# Fitting a helical minibinder to a Bacteroidaceae PH domain-containing protein

A phenylalanine on a loop is the landmark of this site on a PH domain-containing protein from Bacteroidaceae. The site also includes a largely hydrophobic helix and a second loop bearing neighbouring leucines.

Target sequence, possibly one domain of the protein: MALPGLGLAIATTVYIYNSLCYVSLTDNSLIIRHKSNDKQKTVYSFSEIDAVIFEYSFLEGWKIGIRQGYIRKDYSILLMGKKELGELKKDLESYGIHVWTL

Starting minibinder, 91 residues: SDGDDDDDEEERKVAEEIVDELRDAANMILKRMRKMLKKAPKGSKRAKTIRRYIRAIKTLFKLAKKASKDGNLLLVLFHRTQIYFIKIAIQ

Predicted structure:
Amino acid sequence: MALPGLGLAIATTVYIYNSLCYVSLTDNSLIIRHKSNDKQKTVYSFSEIDAVIFEYSFLEGWKIGIRQGYIRKDYSILLMGKKELGELKKDLESYGIHVWTL
Amino acid sequence: SDGDDDDDEEERKVAEEIVDELRDAANMILKRMRKMLKKAPKGSKRAKTIRRYIRAIKTLFKLAKKASKDGNLLLVLFHRTQIYFIKIAIQ
Repeated sequence: MALPGLGLAIATTVYIYNSLCYVSLTDNSLIIRHKSNDKQKTVYSFSEIDAVIFEYSFLEGWKIGIRQGYIRKDYSILLMGKKELGELKKDLESYGIHVWTL
Repeated sequence: SDGDDDDDEEERKVAEEIVDELRDAANMILKRMRKMLKKAPKGSKRAKTIRRYIRAIKTLFKLAKKASKDGNLLLVLFHRTQIYFIKIAIQ
């Protein structure tokens, strides 16, 4: 972790920061917005979602995976606190969405 | 967003929550490193390295905590990454 460790730490930090997302729900959709770019917005209709997977990643913290058939897309939700994460899981389940925590 | 107190307050709250979780992680890392130090030969290079890393983690956490009070999420993430890299390096 000496000299190359510092450069790698900076690069990793920039990667994590640029990966940070906010998650919000509407009556019928899950919306992913990137913190670093407001134009990076992805809308998932609940009818398109087969499952939502919460998974802890060593460096990135909690991530949310949106599965649509055989395709899964993961997003960093490090910005969500423990309480907000619990509420998100509860809300998703209340809409009938299968939620898994790995 | 700079200049908006509501946005700054929200980012500060997130940064502080990350530091709270980091406190638990750092304490677990330090506990493991103190066990490793106990097993290292006294006066060895390995013992010196472990002591240096313990001091570094303590300092980095203090810096992360200060950064979180300043609402500086990027700096919190940087010090968090440094702590985790020390964990990797000592393994």

Initially, binder helix 3 lies against the target helix from Leu6 to Tyr17 and reaches the landmark, Phe58. Binder helix 1 meets target Leu78 and Leu79. All structures and binding outcomes here are computed predictions, not measurements. Each variant mutates the parent sequence, meaning the best binder so far.

## Along the target helix

True or false: with p.Phe78Val, modelled binding falls below that of the parent sequence.

Prediction: True, it binds far less well. Binder Phe78, in helix 3, covers target Leu6, Ala9, Ile10 and Thr13, and the variant has no reliable placement. Short, branched valine may fit this surface poorly while offering no polar contact in exchange.

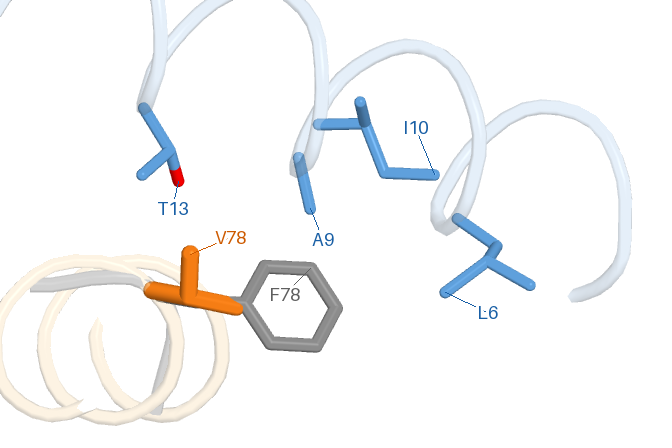
Mutation p.Phe78Val is laid onto the parent pose, old side chain gray and new orange, with target Leu6, Ala9, Ile10 and Thr13 in blue. Dashes in these pictures mark polar contacts in a single prediction; the description keeps to bonds found in a majority of the models.

True or false: p.Leu74Val+p.Arg80Asp would boost predicted affinity.

Prediction: False; affinity drops sharply. In helix 3, binder Leu74 rests against target Tyr17, and binder Arg80 hydrogen-bonds to the target Leu59 backbone. The variant cannot be confidently positioned. Valine shortens the hydrophobic reach and aspartate cannot donate that bond, so either could be responsible.

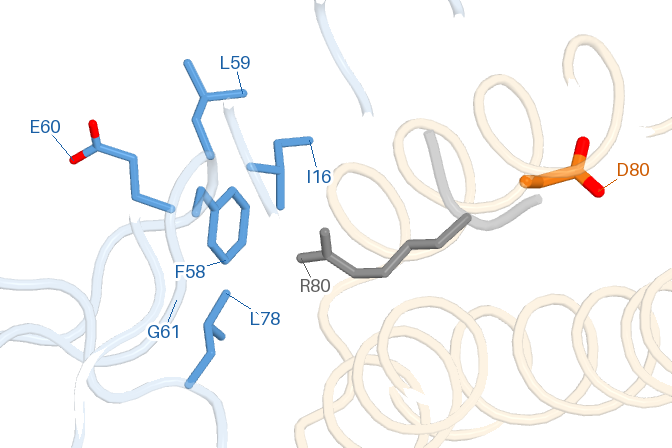
Mutation p.Arg80Asp appears with target Leu59, Glu60 and Leu78.

Does p.Glu10Asn+p.Phe78Asn leave modelled binding intact?

Prediction: Yes, essentially untouched. In helix 1, binder Asn10 removes a negative charge near target Glu84. Binder Asn78 trades broad hydrophobic coverage for contact and a hydrogen bond with target Thr13. Either effect may offset the missing ring. The parent sequence stays.

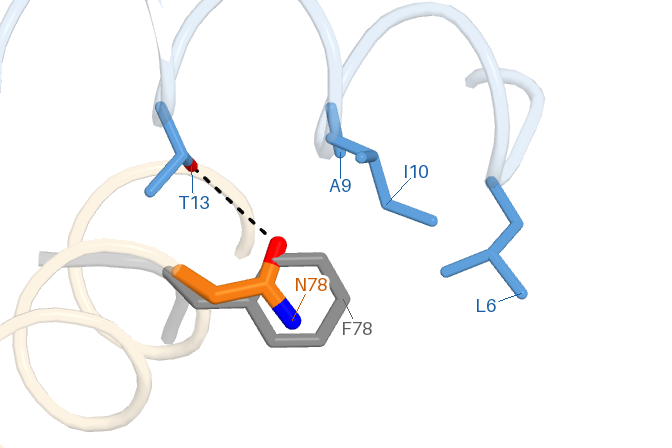
Mutation p.Phe78Asn is shown with target Leu6, Ala9, Ile10 and Thr13.

What is the verdict on p.Leu73Glu?

Prediction: Strongly detrimental. Binder Leu73, in helix 3, only grazes target Tyr17, Leu20, Lys35 and Leu79, yet glutamate leaves no convincing complex. A charge is probably costly in these mostly nonpolar surroundings.

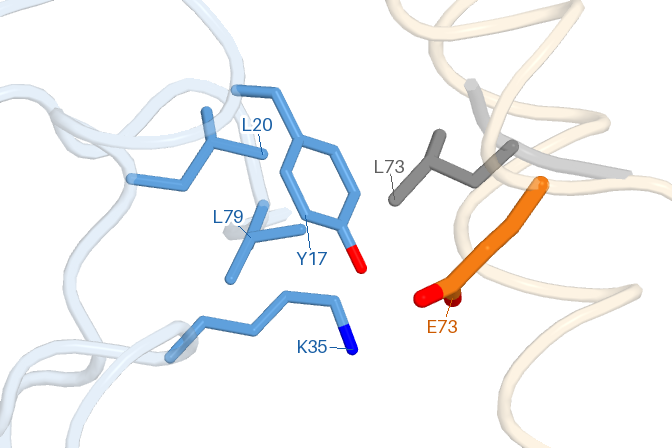
Mutation p.Leu73Glu is overlaid on the parent pose near target Tyr17, Leu20, Lys35 and Leu79.

## Around the target loops

Should p.Glu11Lys+p.Lys87His be avoided?

Prediction: No, it boosts binding. In helix 1, binder position 11 loses its salt bridge to target Lys35. In helix 3, His87 settles against target Phe58, which lysine hardly reached, plausibly because the rings pack well together. Elsewhere, binder Glu21 gains contact with target Leu78, binder Asp24 a salt bridge to target Lys82, and binder Tyr84 a hydrogen bond to target Tyr56. Neither mutation can take sole credit, and both enter the parent sequence.

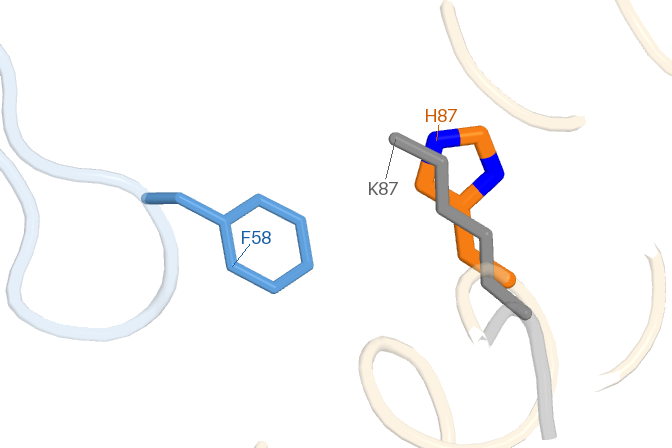
Mutation p.Lys87His is shown beside target Phe58.

True or false: with p.Glu21Val+p.Tyr84Trp, the binder is no longer expected to match the parent sequence.

Prediction: True, it binds much less well. Binder Glu21 (helix 1) and Tyr84 (helix 3) both hydrogen-bond to target Tyr56. The former also touches target Leu78, the latter target Phe58 and Leu59. No dependable pose emerges, perhaps because valine cannot make its bond or tryptophan adds bulk without the hydroxyl.

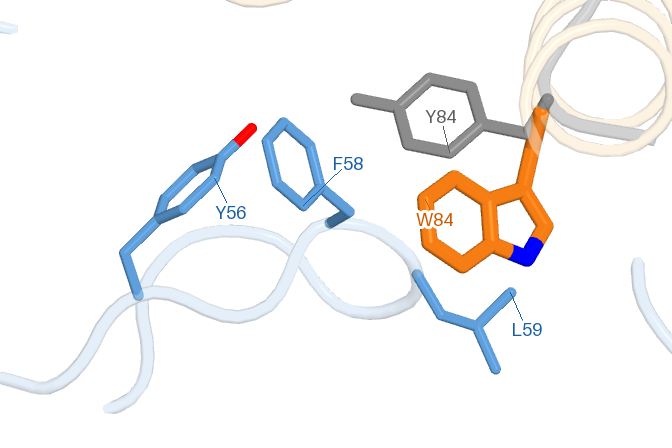
Mutation p.Tyr84Trp appears with target Tyr56, Phe58 and Leu59.

True or false: p.Val14Glu+p.Asp24Glu would raise computed affinity.

Prediction: False; affinity falls steeply. In helix 1, binder Val14 sits against target Leu79, while binder Asp24 pairs with target Lys82. The variant's placement is uncertain. A charge beside leucine seems the likelier problem, although lengthening the salt-bridging side chain could also matter.

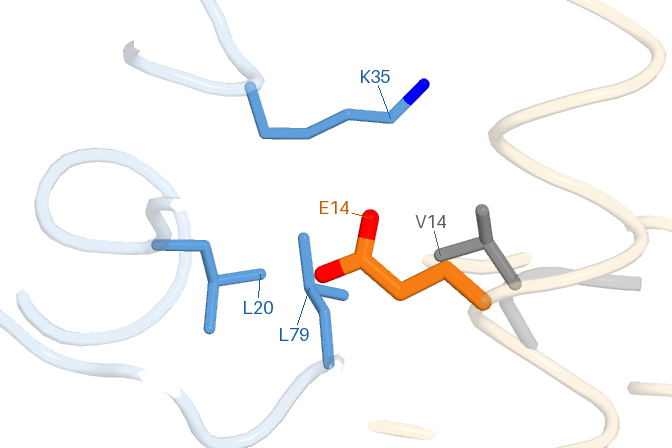
Mutation p.Val14Glu is overlaid on the parent pose near target Leu20, Lys35 and Leu79.

## The middle of the interface

Does p.Phe78Trp+p.Thr81Asp leave predicted binding intact?

Prediction: No, it severely impairs binding. Binder Phe78 covers target Leu6, Ala9 and Ile10. One turn along, binder Thr81 touches target Ala9 and Thr12 and hydrogen-bonds to target Thr13. The variant finds no trustworthy arrangement, which could reflect an oversized ring, a buried charge or both.

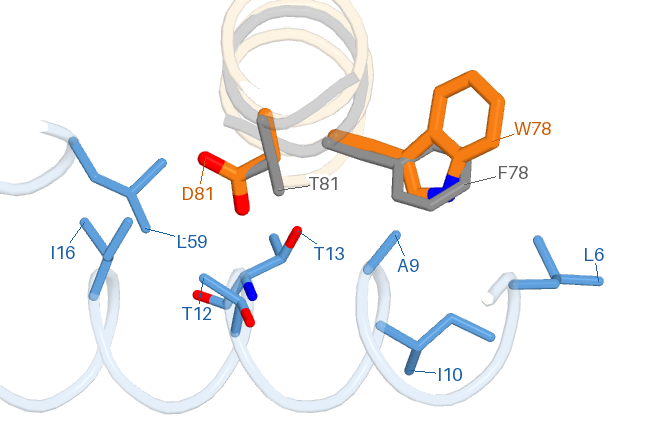
Mutations p.Phe78Trp+p.Thr81Asp are laid onto the parent pose beside target Leu6, Ala9, Thr12 and Thr13.

What is the verdict on p.Arg80Phe+p.Tyr84Met?

Prediction: Highly detrimental. The new side chains cannot reproduce the hydrogen bonds from binder Arg80 to the target Leu59 backbone and from binder Tyr84 to target Tyr56. No reliable complex results, suggesting that hydrophobic bulk cannot replace both.

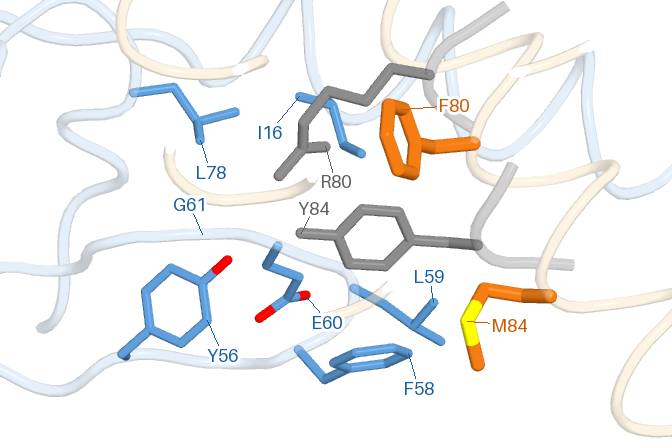
Mutations p.Arg80Phe+p.Tyr84Met appear with target Tyr56, Phe58, Leu59 and Leu78.

Should p.Glu17Asn be avoided?

Prediction: No, it greatly boosts binding. Binder Glu17, in helix 1, merely brushes target Leu79 and Gly81. Asparagine hydrogen-bonds to the target Leu79 backbone and nestles against target Met80 and Gly81. A short, neutral amide, able to donate hydrogen bonds, probably suits this loop better than a carboxylate. Binder Leu73 also gains contact with target Lys35, while binder Phe85 loses target Leu59. The mutation joins the parent sequence.

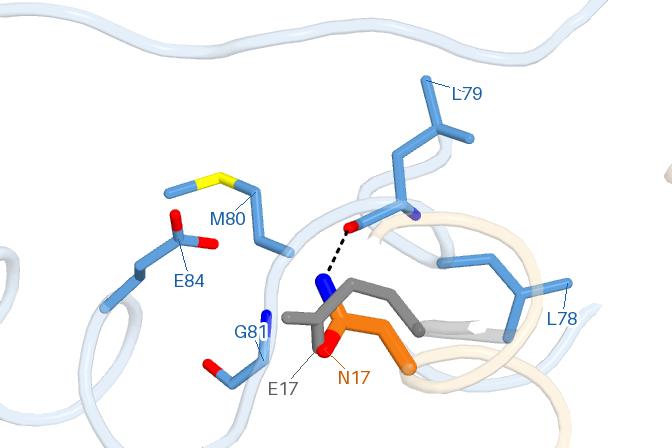
Mutation p.Glu17Asn is shown with target Leu79, Met80 and Gly81.

True or false: with p.Arg80Phe, modelled binding falls short of the parent sequence.

Prediction: True, by a wide margin. Binder Arg80 bonds to the target Leu59 backbone and leans on target Leu78. Phenylalanine alone is enough to leave the pose unresolved, suggesting that this position needs arginine's flexible reach and hydrogen-bond donors.

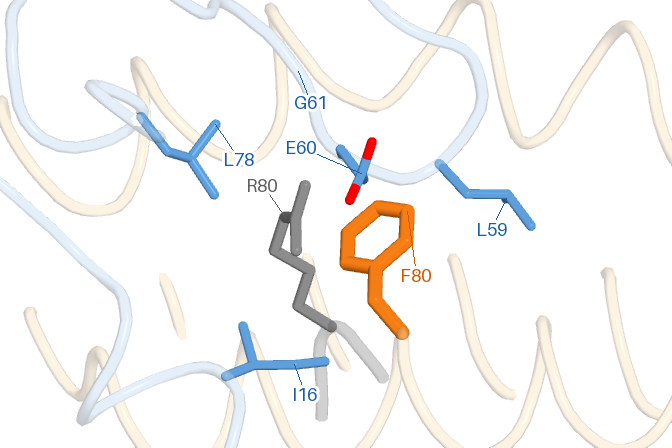
Mutation p.Arg80Phe appears with target Leu59, Glu60 and Leu78.

True or false: p.Thr81Asn would increase predicted affinity.

Prediction: False; affinity goes down. Binder Asn81 keeps the contact with target Ala9 and the bond to target Thr13, but loses target Thr12. Binder Tyr53 and Ile86 newly touch target Pro4, and Ile86 also meets target Leu3. Meanwhile, binder Asn17 loses target Met80, and binder Glu21 loses target Tyr56 and Leu78. Threonine's compact shape may help seat both helices together.

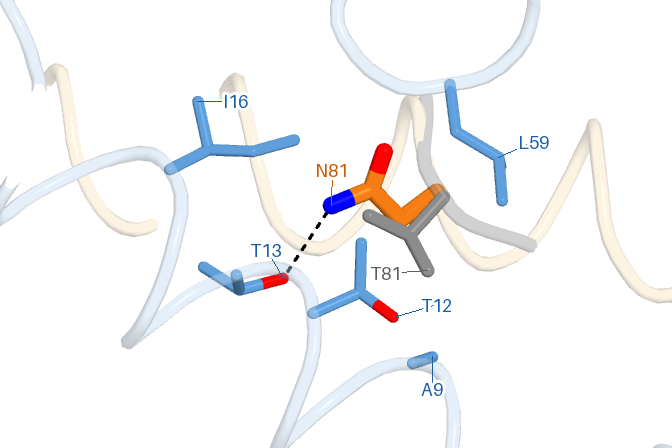
Mutation p.Thr81Asn is shown with target Ala9, Thr12 and Thr13.

## The rim of the interface

Does p.Lys11Glu+p.Lys13Arg leave computed binding intact?

Prediction: Yes, virtually unchanged. In helix 1, binder Glu11 restores the salt bridge to target Lys35, and binder Arg13 preserves lysine's bridge to target Glu84, as their shared positive charge would suggest. Neither mutation is kept.

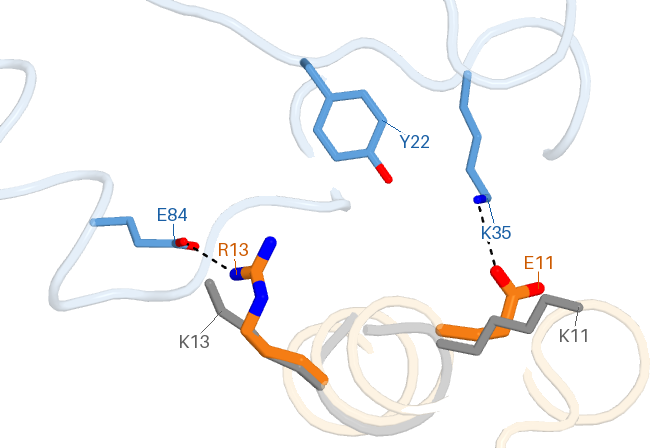
Mutations p.Lys11Glu+p.Lys13Arg appear with target Tyr22, Lys35 and Glu84.

What is the verdict on p.Lys11Glu alone?

Prediction: Neutral. The bridge to target Lys35 returns without benefit, perhaps because water competes for these charges. This hints that binder His87 drives the earlier paired gain, although the background now differs. Binder Lys11 stays.

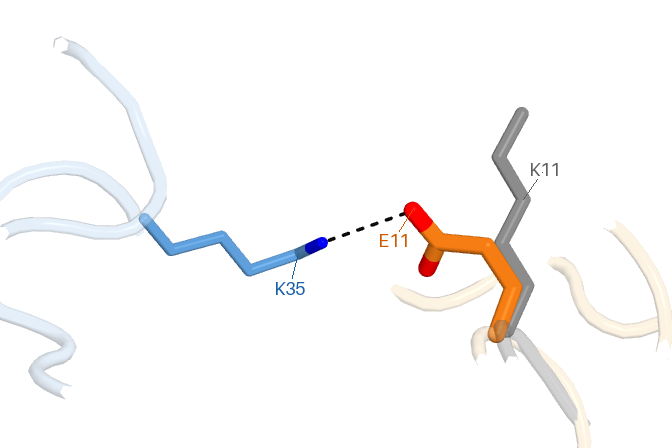
Mutation p.Lys11Glu is shown beside target Lys35.

Should p.Val14Thr be avoided?

Prediction: Not necessarily; it is neutral. Binder Thr14 retains the contact with target Leu79, while binder Leu73 shifts from target Lys35 to Leu79. Unlike glutamate, threonine is uncharged and shaped like valine, which may explain the tolerance. It is not carried forward.

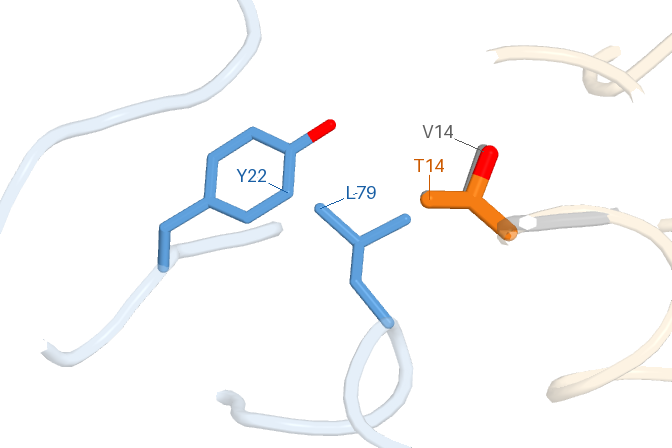
Mutation p.Val14Thr appears with target Tyr22 and Leu79.

True or false: with p.Ile88Val, the binder is expected to bind less well than the parent sequence.

Prediction: False; it binds about as well. Near the end of helix 3, the shorter side chain loses steady contact with target Phe58. Binder Tyr84 and His87 may cover that ring sufficiently. The parent sequence keeps isoleucine.

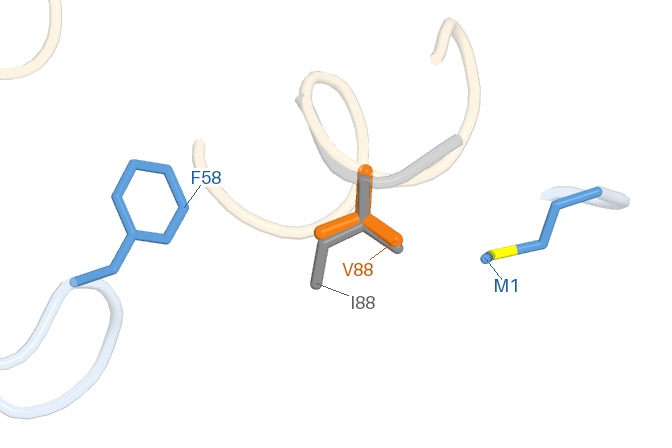
Mutation p.Ile88Val is shown with target Met1 and Phe58.

True or false: p.Asp7Glu+p.Val14Thr would boost modelled affinity.

Prediction: False; affinity stays level. Binder position 7, early in helix 1, makes no lasting target contact with either acid, and binder Thr14 again touches target Leu79. Binder Arg80 loses contact with target Leu78 at no evident cost. Neither mutation is adopted.

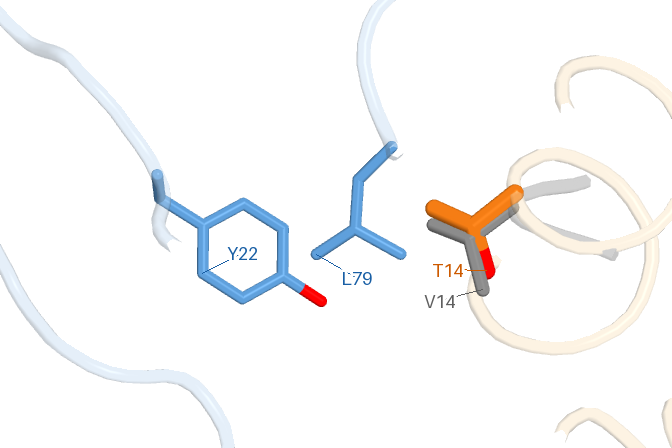
Mutation p.Val14Thr is drawn beside target Tyr22 and Leu79.

## The whole binding surface

The best design carries p.Glu11Lys+p.Glu17Asn+p.Lys87His. Its interface is confidently modelled, and it is predicted to bind far better than the starting design.

Final sequence: SDGDDDDDEEKRKVAENIVDELRDAANMILKRMRKMLKKAPKGSKRAKTIRRYIRAIKTLFKLAKKASKDGNLLLVLFHRTQIYFIHIAIQ

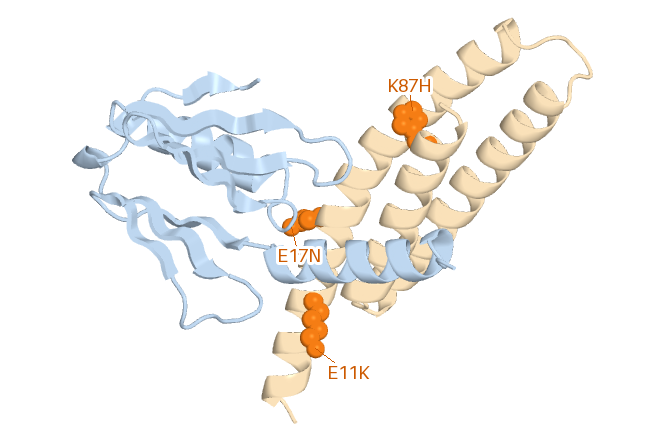
The final complex shows the target in pale blue and the binder in pale orange, with side chains that differ from the start as orange spheres.

The predictions favor a hydrophobic binder face combined with hydrogen bonds to the target's loop backbones. The clearest preferences are binder Asn17, a short amide for target Leu79, and binder Arg80, a long donor for target Leu59. They also favor compact Thr81 on the binder, uncharged Leu73, and valine or threonine at 14. Binder Phe78 suits the target helix, though asparagine is tolerated alongside p.Glu10Asn.

Paired mutations give less direct support for binder His87 against target Phe58, and for binder Glu21 and Tyr84 bonding to target Tyr56. Binder Ile18, Leu74, Leu77 and Phe85 supply further hydrophobic contact but are not tested individually. Binder positions 7, 11, 13 and 88 accept the substitutions tried.

On the binder, the predictions argue against valine at 78, phenylalanine at 80, asparagine at 81 and glutamate at 73. Acids at 14, 80 and 81 also deserve caution, although each appears only with a second mutation.